# A nanobody against a phage RecA-dependent nuclease

The target was the recombination enhancement, RecA-dependent nuclease from an uncultured Caudovirales phage.

Target sequence: MTKSEKEYYGKLARLGCILCRQNGIKNIEDSPTEIHHIRKFGGKRENAECIPLCAYHHRLGNSSIHLLGRKGFLRYWALSEYDLLEKVQELLNDHN

Starting nanobody, numbered sequentially along the chain: QVQLVEYGGGSVQAGGYLRLSCVASGSIYGINVMGWYRQAPGKERELVASIVGLDITKYADSVKGRFTISRDNAKNTVYLQMNSLKPEDTAVYYCAAKRFTSNEYDYWGQGTQVTVSS

Predicted complex (target, then binder):
Amino acid sequence: MTKSEKEYYGKLARLGCILCRQNGIKNIEDSPTEIHHIRKFGGKRENAECIPLCAYHHRLGNSSIHLLGRKGFLRYWALSEYDLLEKVQELLNDHN
Amino acid sequence: QVQLVEYGGGSVQAGGYLRLSCVASGSIYGINVMGWYRQAPGKERELVASIVGLDITKYADSVKGRFTISRDNAKNTVYLQMNSLKPEDTAVYYCAAKRFTSNEYDYWGQGTQVTVSS
């Protein structure tokens, strides 16, 4: 992992779960932040876009992206992964 | 642009029930929060209920246990089931919607009158 990549993932982790953050969900404080890689057509690691999600919303919860899948997540949250990414990118760019 | 249109308002006696609906149309992509606000004459607009996606709900203390918010994302519609209505629930009820990227409610309906007589 390059120094630039390590710094980037650190910025994502400091944002916390983007779902909890934007929706004011208070129980995120007990759930560690994970990095979710959005799978593009073609699927290469260097093309992966990343969003920070707590373990609950990433993998473990009934509303998680892993459990629901892309289509189920959209139906449940009225959000795509790219809606989440747009907000993440906005927040990261505001610090520049 | 997004339009919100409320339906289901009207007059009812205390102890009665009403069901409001709000249909969203236009560029509705990314609207993950919808909710209901109300405003009685001479009072400030207050949150009644909100729903995030199909999951997280929030209610004003004055309506907990009596009102239920729900949402059908396939129909772009949010509902408010109002049970055990009281005269103090009399107000104009407004539908509101927020994009995930926004910090404020972006869109508001014109409102529907709810009148509860004793």

None of these binders was made or tested, and all structures and effects on binding are predictions.

## CDR3 and the target surface around Q22 and K87

As for Y105→F, the binder was predicted to bind about as well as the starting design. This CDR3 residue made no lasting contact with the target as either tyrosine or phenylalanine, so the lost hydroxyl probably had little to do at the interface. The starting design remained the parent sequence, the best so far and the basis for the next variant.

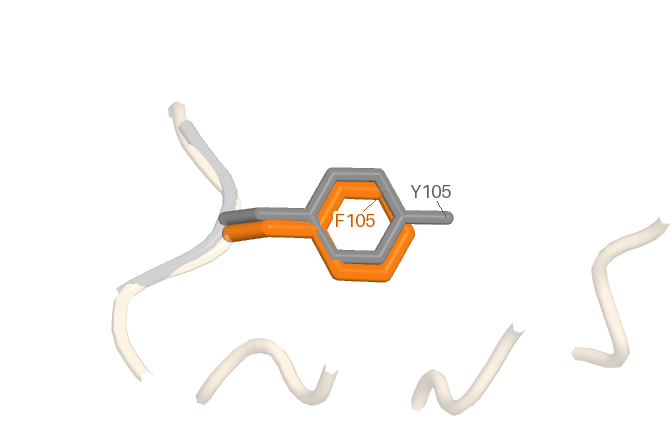
Y105→F, with the old side chain in gray and the new in orange; target residues, blue in close-ups, are too distant to appear here. Each close-up shows one of several predicted models, with close polar atoms joined by dashes; the description keeps to bonds found in a majority of the models.

Carrying F100→S/N103→Q in CDR3, the binder was expected to bind far worse than the parent sequence. The F100 ring had rested against target I18, L19, Q22, L79, L84 and K87, and its backbone had hydrogen-bonded to Q22. Binder N103 had only brushed target Q22 and K87. The variant could not be placed reliably on the target. Losing a ring from a largely hydrophobic patch was the likelier cause, although this pair did not separate the changes.

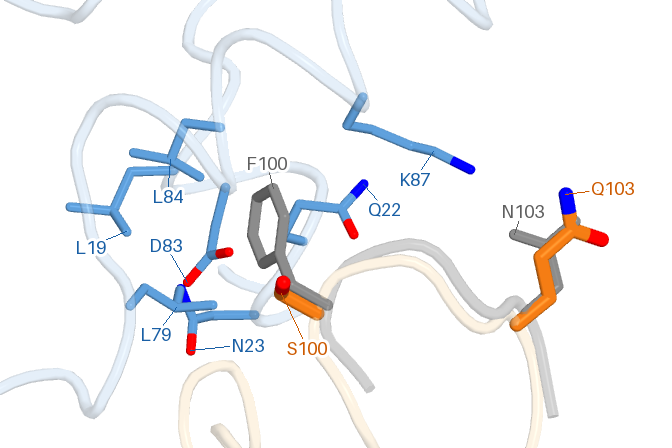
F100→S/N103→Q, with target residues including L19, Q22, L79, L84 and K87.

The F100→N variant's predicted affinity for the target fell steeply, and its binding position was uncertain. This time N103 was untouched, so replacing F100 was enough to do the damage. Asparagine is smaller and polar, and presumably could not cover the target's leucines and isoleucine as the ring had.

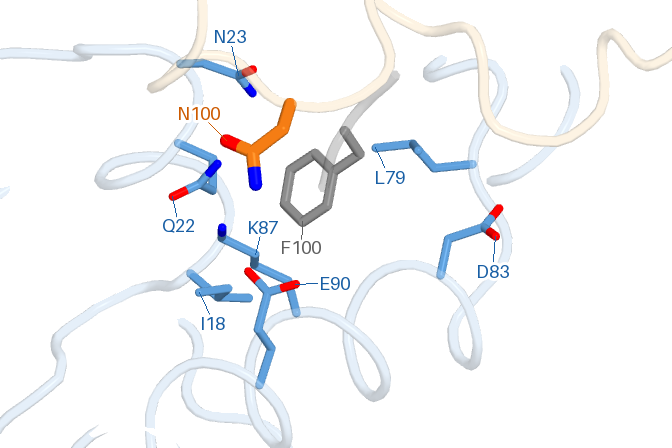
F100→N laid onto the parent's pose, near target I18, Q22, L79 and K87.

## CDR2, CDR1 and the target stretch from Y76 to D83

With I56→R present in CDR2, the binder's modelled hold on the target stayed about the same. Isoleucine had lain against target I25 and W77, whereas arginine kept only I25. The hydrocarbon stem of arginine may have stood in for part of the isoleucine, and the contact with W77 seemed dispensable at this position. The parent sequence was unchanged.

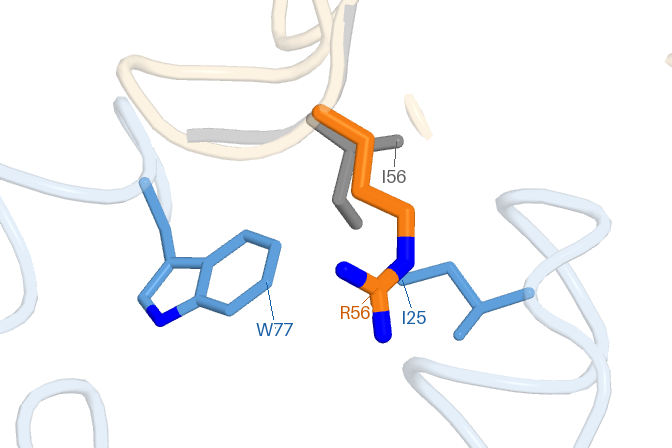
I56→R beside target I25 and W77.

The D55→G variant was predicted to bind the target far worse. In CDR2, the aspartate had hydrogen-bonded to target Y76 and pressed against both Y76 and W77. With glycine, no dependable arrangement of the complex emerged. Glycine removes the side chain and frees the backbone, and either effect could have unsettled the loop beside these aromatic residues.

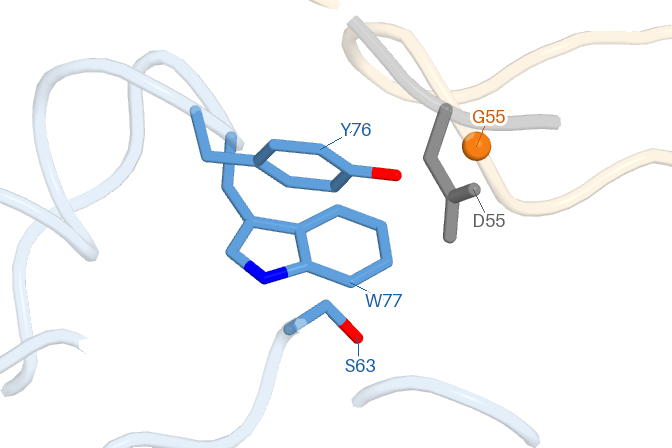
D55→G with target S63, Y76 and W77.

As for Y29→S/I56→R, the binder ended up with better predicted binding, and this variant became the parent sequence. In CDR1, Y29 had grazed target S80 and D83, while serine grazed only D83. Binder R56 again kept target I25 and gave up W77. Since I56→R alone had made little difference, the gain pointed to Y29→S, by itself or together with the arginine. Such faint contacts did not explain why.

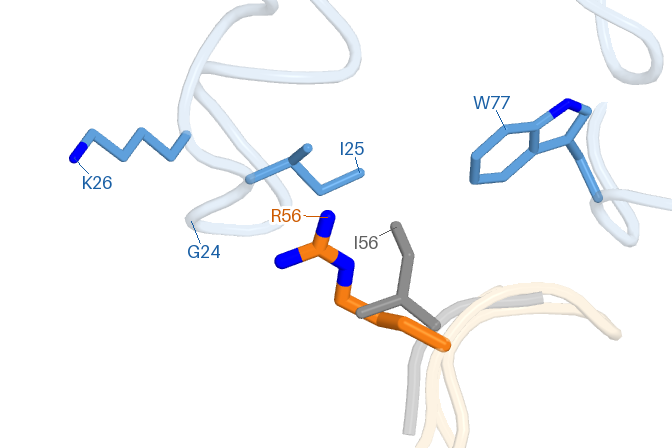
The I56→R change of this pair, with target G24, I25, K26 and W77.

## CDR3 positions 100 and 101

Carrying F100→R, the binder was computed to bind much more weakly than the parent sequence. Where phenylalanine had covered the patch around target L19, L79 and L84, arginine left the binder without a convincing position. It is long enough to reach such a surface, but burying its charge among leucines would probably be costly.

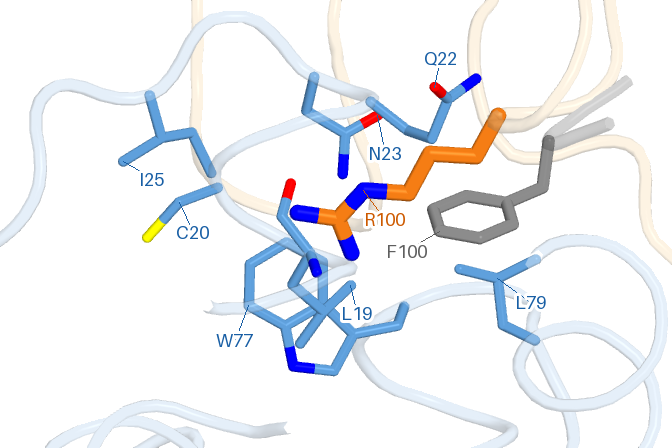
F100→R laid onto the parent's pose, near target L19, Q22, N23, W77 and L79.

The F100→W variant's predicted affinity decreased sharply. Tryptophan lay against the same target residues as phenylalanine and added a hydrogen bond to the backbone of target D83. However, the backbone hydrogen bond to target Q22 disappeared, as did the contact between binder T101 and target E86. The larger ring may have displaced the loop, which suggests that this site selected for size and shape as well as hydrophobicity.

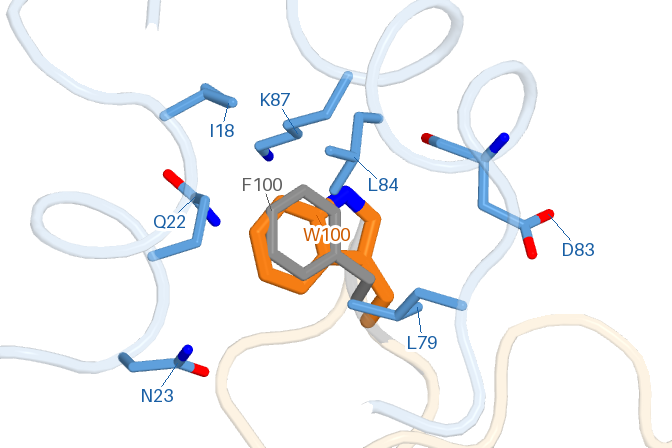
F100→W among target I18, Q22, L79, D83, L84 and K87.

Provided T101→L was present, the binder's hold was predicted to tighten, and the change joined the parent sequence. Threonine had touched target E86 and K87, with a backbone hydrogen bond to K87. Leucine instead lay against target R21, Q22 and K87, whose polar tips sit on hydrocarbon stems that plausibly suited a nonpolar neighbour.

The effects reached the other loops. Binder N32 gained a hydrogen bond to target Q22 and contact with A78, and binder R56 traded its contact with target I25 for a hydrogen bond to N23. Binder V52 lost touch with target N23 and W77. The benefit may therefore have come partly from a resettling of the whole interface.

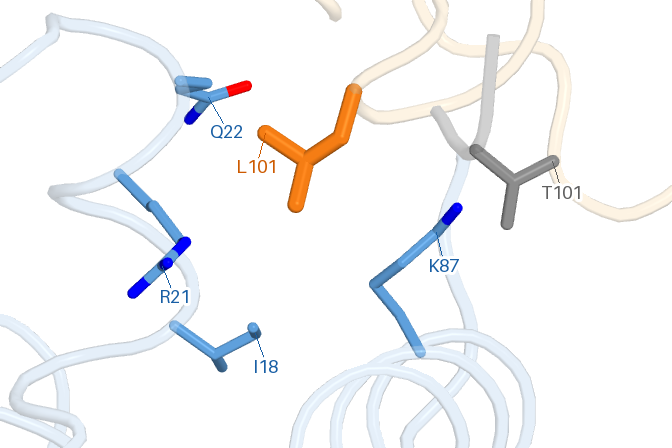
T101→L, with the earlier binder laid onto the new pose, beside target I18, R21, Q22 and K87.

## CDR1 and CDR2 near target W77, A78 and D83

The I31→W/N32→L variant, changed in CDR1, was expected to bind the target far worse than the parent sequence. Position 31 only skimmed target A78, before and after. Binder N32 had hydrogen-bonded to target Q22 and touched A78 and L79, whereas leucine touched Q22, W77 and L79 without that bond. New backbone hydrogen bonds, from binder G30 to target A78 and binder L101 to target Q22, did not compensate. Losing the asparagine's amide was a plausible cause, but the bulky tryptophan could not be excluded.

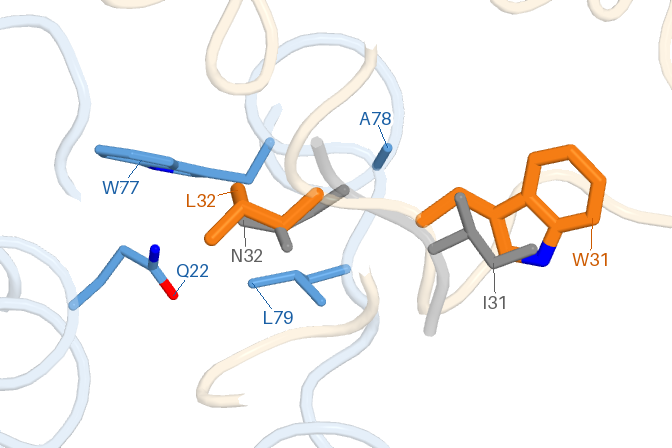
I31→W/N32→L with target Q22, W77, A78 and L79.

As for G53→K, the binder ended up with far weaker predicted binding. This CDR2 glycine had made only glancing contact with target Y76 and W77, yet the lysine variant could not be positioned with confidence. A residue can matter while touching little: glycine may have left room for the target's rings, or allowed a backbone turn that other residues resist.

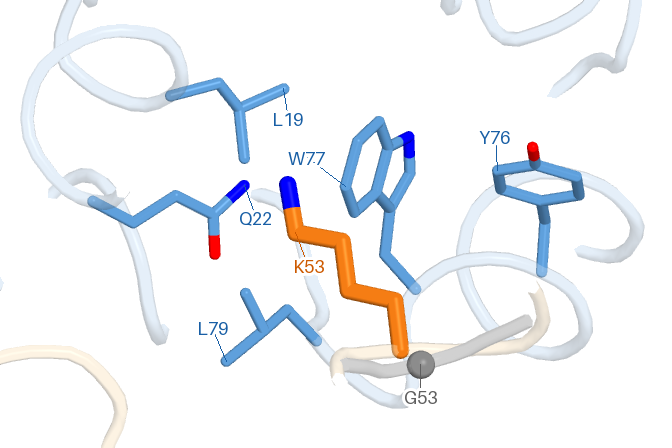
G53→K laid onto the parent's pose, near target Q22, Y76, W77 and L79.

Carrying S29→D, the binder was predicted to bind far worse than the parent sequence, in which S29 by now hydrogen-bonded to target D83. The variant yielded no trustworthy complex. Aspartate replaced a hydrogen-bond donor with a negative charge beside another carboxylate, so repulsion was a reasonable explanation.

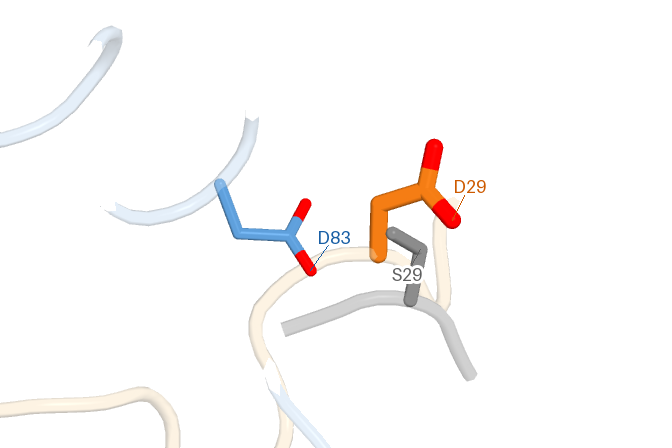
S29→D beside target D83.

## CDR3 beside target R21

The L101→Y variant's computed affinity dropped a long way. Tyrosine kept leucine's contacts with target R21, Q22 and K87, reached L91 and added a hydrogen bond to R21. The contacts alone did not explain the loss. A rigid aromatic ring may have fitted less comfortably than leucine, despite touching more of the target.

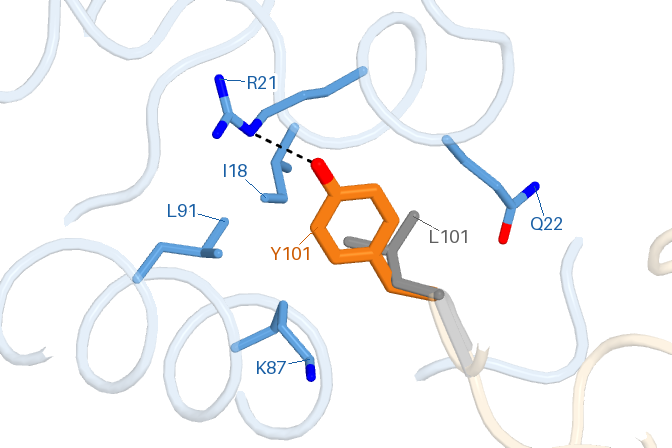
L101→Y with target I18, R21, Q22, K87 and L91.

## The loops facing target Y76 and Q22

With G53→Y present, the binder's hold was expected to loosen greatly. The glycine's light touch on target Y76 and W77 gave way to a complex with no well-defined arrangement. Aromatic rings can stack, but tyrosine fared as badly here as lysine, pointing to limited space or backbone geometry more than to charge.

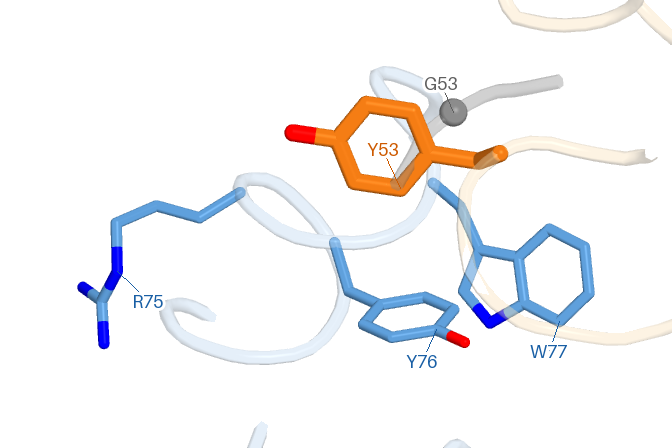
G53→Y with target R75, Y76 and W77.

The G30→D/D55→Y variant was predicted to bind the target far worse, and its placement was unreliable. In the parent sequence, the backbone of G30 in CDR1 had hydrogen-bonded to target D83, while binder D55 had bonded to target Y76 and leaned on Y76 and W77. The first change put a negative charge near D83, and the second replaced a short hydrogen-bond acceptor with a large ring. Either could have been responsible.

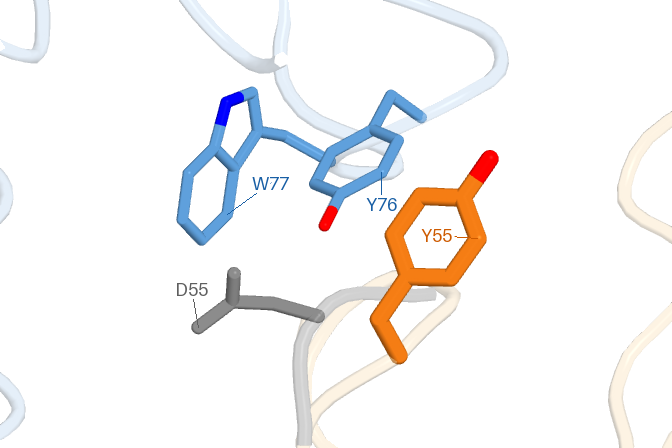
The D55→Y change of this pair, laid onto the parent's pose beside target Y76 and W77.

As for L54→G in CDR2, the binder ended up with much poorer modelled binding. The backbone-to-backbone hydrogen bond with target Y76 survived, but leucine's packing against that residue was gone. Binder N32 and R56 also lost their hydrogen bonds to target Q22 and N23, respectively, and binder D55 lost contact with target W77. The leucine thus seemed to steady the surrounding interface as well as cover Y76.

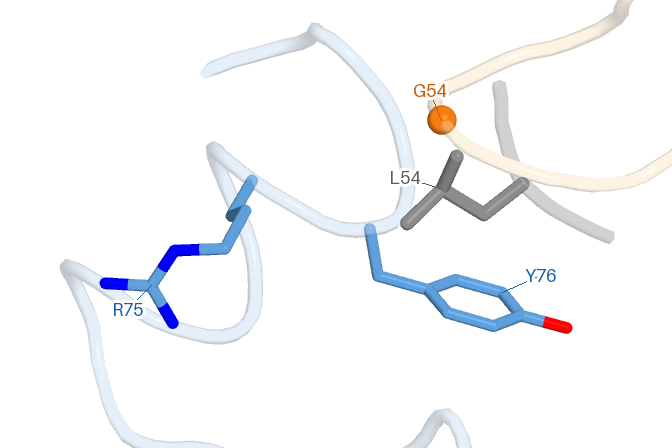
L54→G with target R75 and Y76.

Carrying G53→Y/L101→Q, the binder was computed to bind far worse than the parent sequence and had no clear seat on the target. Glutamine put a polar amide where leucine had met target R21, Q22 and K87. However, G53→Y, next to target Y76 and W77, had been very damaging alone, so this pair said little about glutamine.

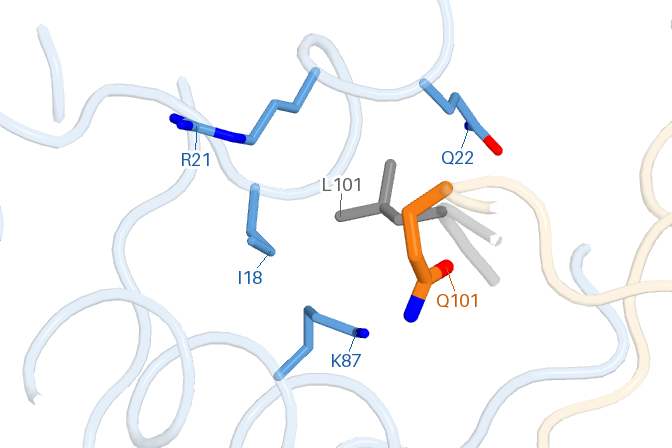
The L101→Q change of this pair, laid onto the parent's pose near target I18, R21, Q22 and K87.

The R56→Y/L101→F variant's predicted affinity decreased greatly. Binder R56 had hydrogen-bonded to target N23 and the backbone of Q22, whereas tyrosine found no stable partner. Phenylalanine kept leucine's contacts and added target I18, but binder G30 lost its backbone hydrogen bond to target D83. The missing arginine bonds, an ill-fitting ring at 101, or both could have explained the result.

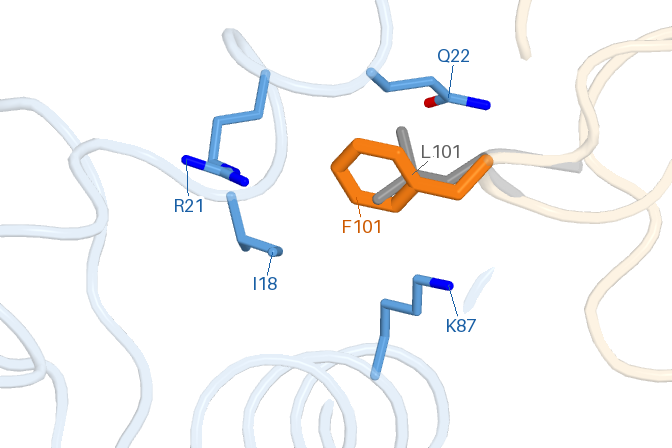
The L101→F change of this pair, with target I18, R21, Q22 and K87.

With G53→L/L54→Y in place, the binder's hold was predicted to loosen severely, and no reliable binding position emerged. The original glycine had sat lightly against target Y76 and W77, while binder L54 had met Y76 through both packing and a backbone bond. Crowding of CDR2 would fit the other replacements of G53, although the effect of L54→Y was not isolated.

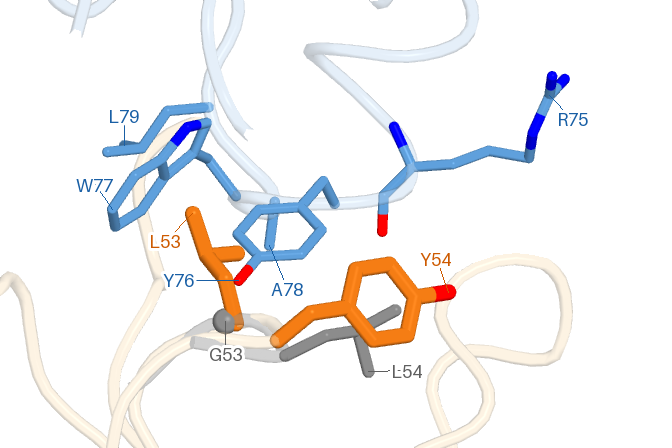
G53→L/L54→Y laid onto the parent's pose, with target R75, Y76, W77, A78 and L79.

## The whole interface

The best design carried Y29→S/I56→R/T101→L. It was predicted to bind far better than the starting nanobody, with moderate confidence in the modelled interface.

Final sequence: QVQLVEYGGGSVQAGGYLRLSCVASGSISGINVMGWYRQAPGKERELVASIVGLDRTKYADSVKGRFTISRDNAKNTVYLQMNSLKPEDTAVYYCAAKRFLSNEYDYWGQGTQVTVSS

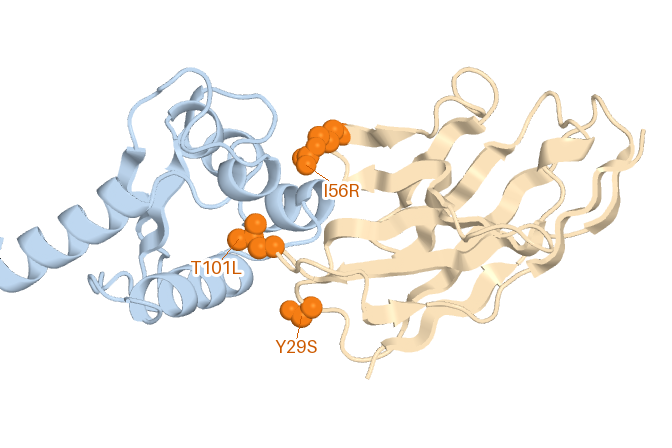
The final complex, with the target in pale blue, the binder in pale orange and the side chains that differ from the start as orange spheres.

In CDR3, the predictions favored phenylalanine at binder position 100, covering the patch formed by target I18, L19, Q22, L79, L84 and K87. Polar, charged and larger aromatic replacements all fared badly. At 101 they favored leucine against target R21, Q22 and K87, over both threonine and tyrosine.

In CDR2, they favored glycine at 53, a hydrophobic leucine at 54 against target Y76, and a short hydrogen-bonding aspartate at 55 beside target Y76 and W77. Arginine at 56 was neutral alone, but bonded to target Q22 and N23 in the final design. Nearby, framework N73 hydrogen-bonded to the backbone of target R75, though it was never varied.

In CDR1, they favored small, uncharged S29 and G30 facing target D83, and the amide of N32 at target Q22, with the evidence for 30 and 32 coming only from paired changes. Overall, the predictions argued against placing a negative charge near target D83, adding bulk at binder position 53, stripping the side chains from 54 or 55, or replacing F100.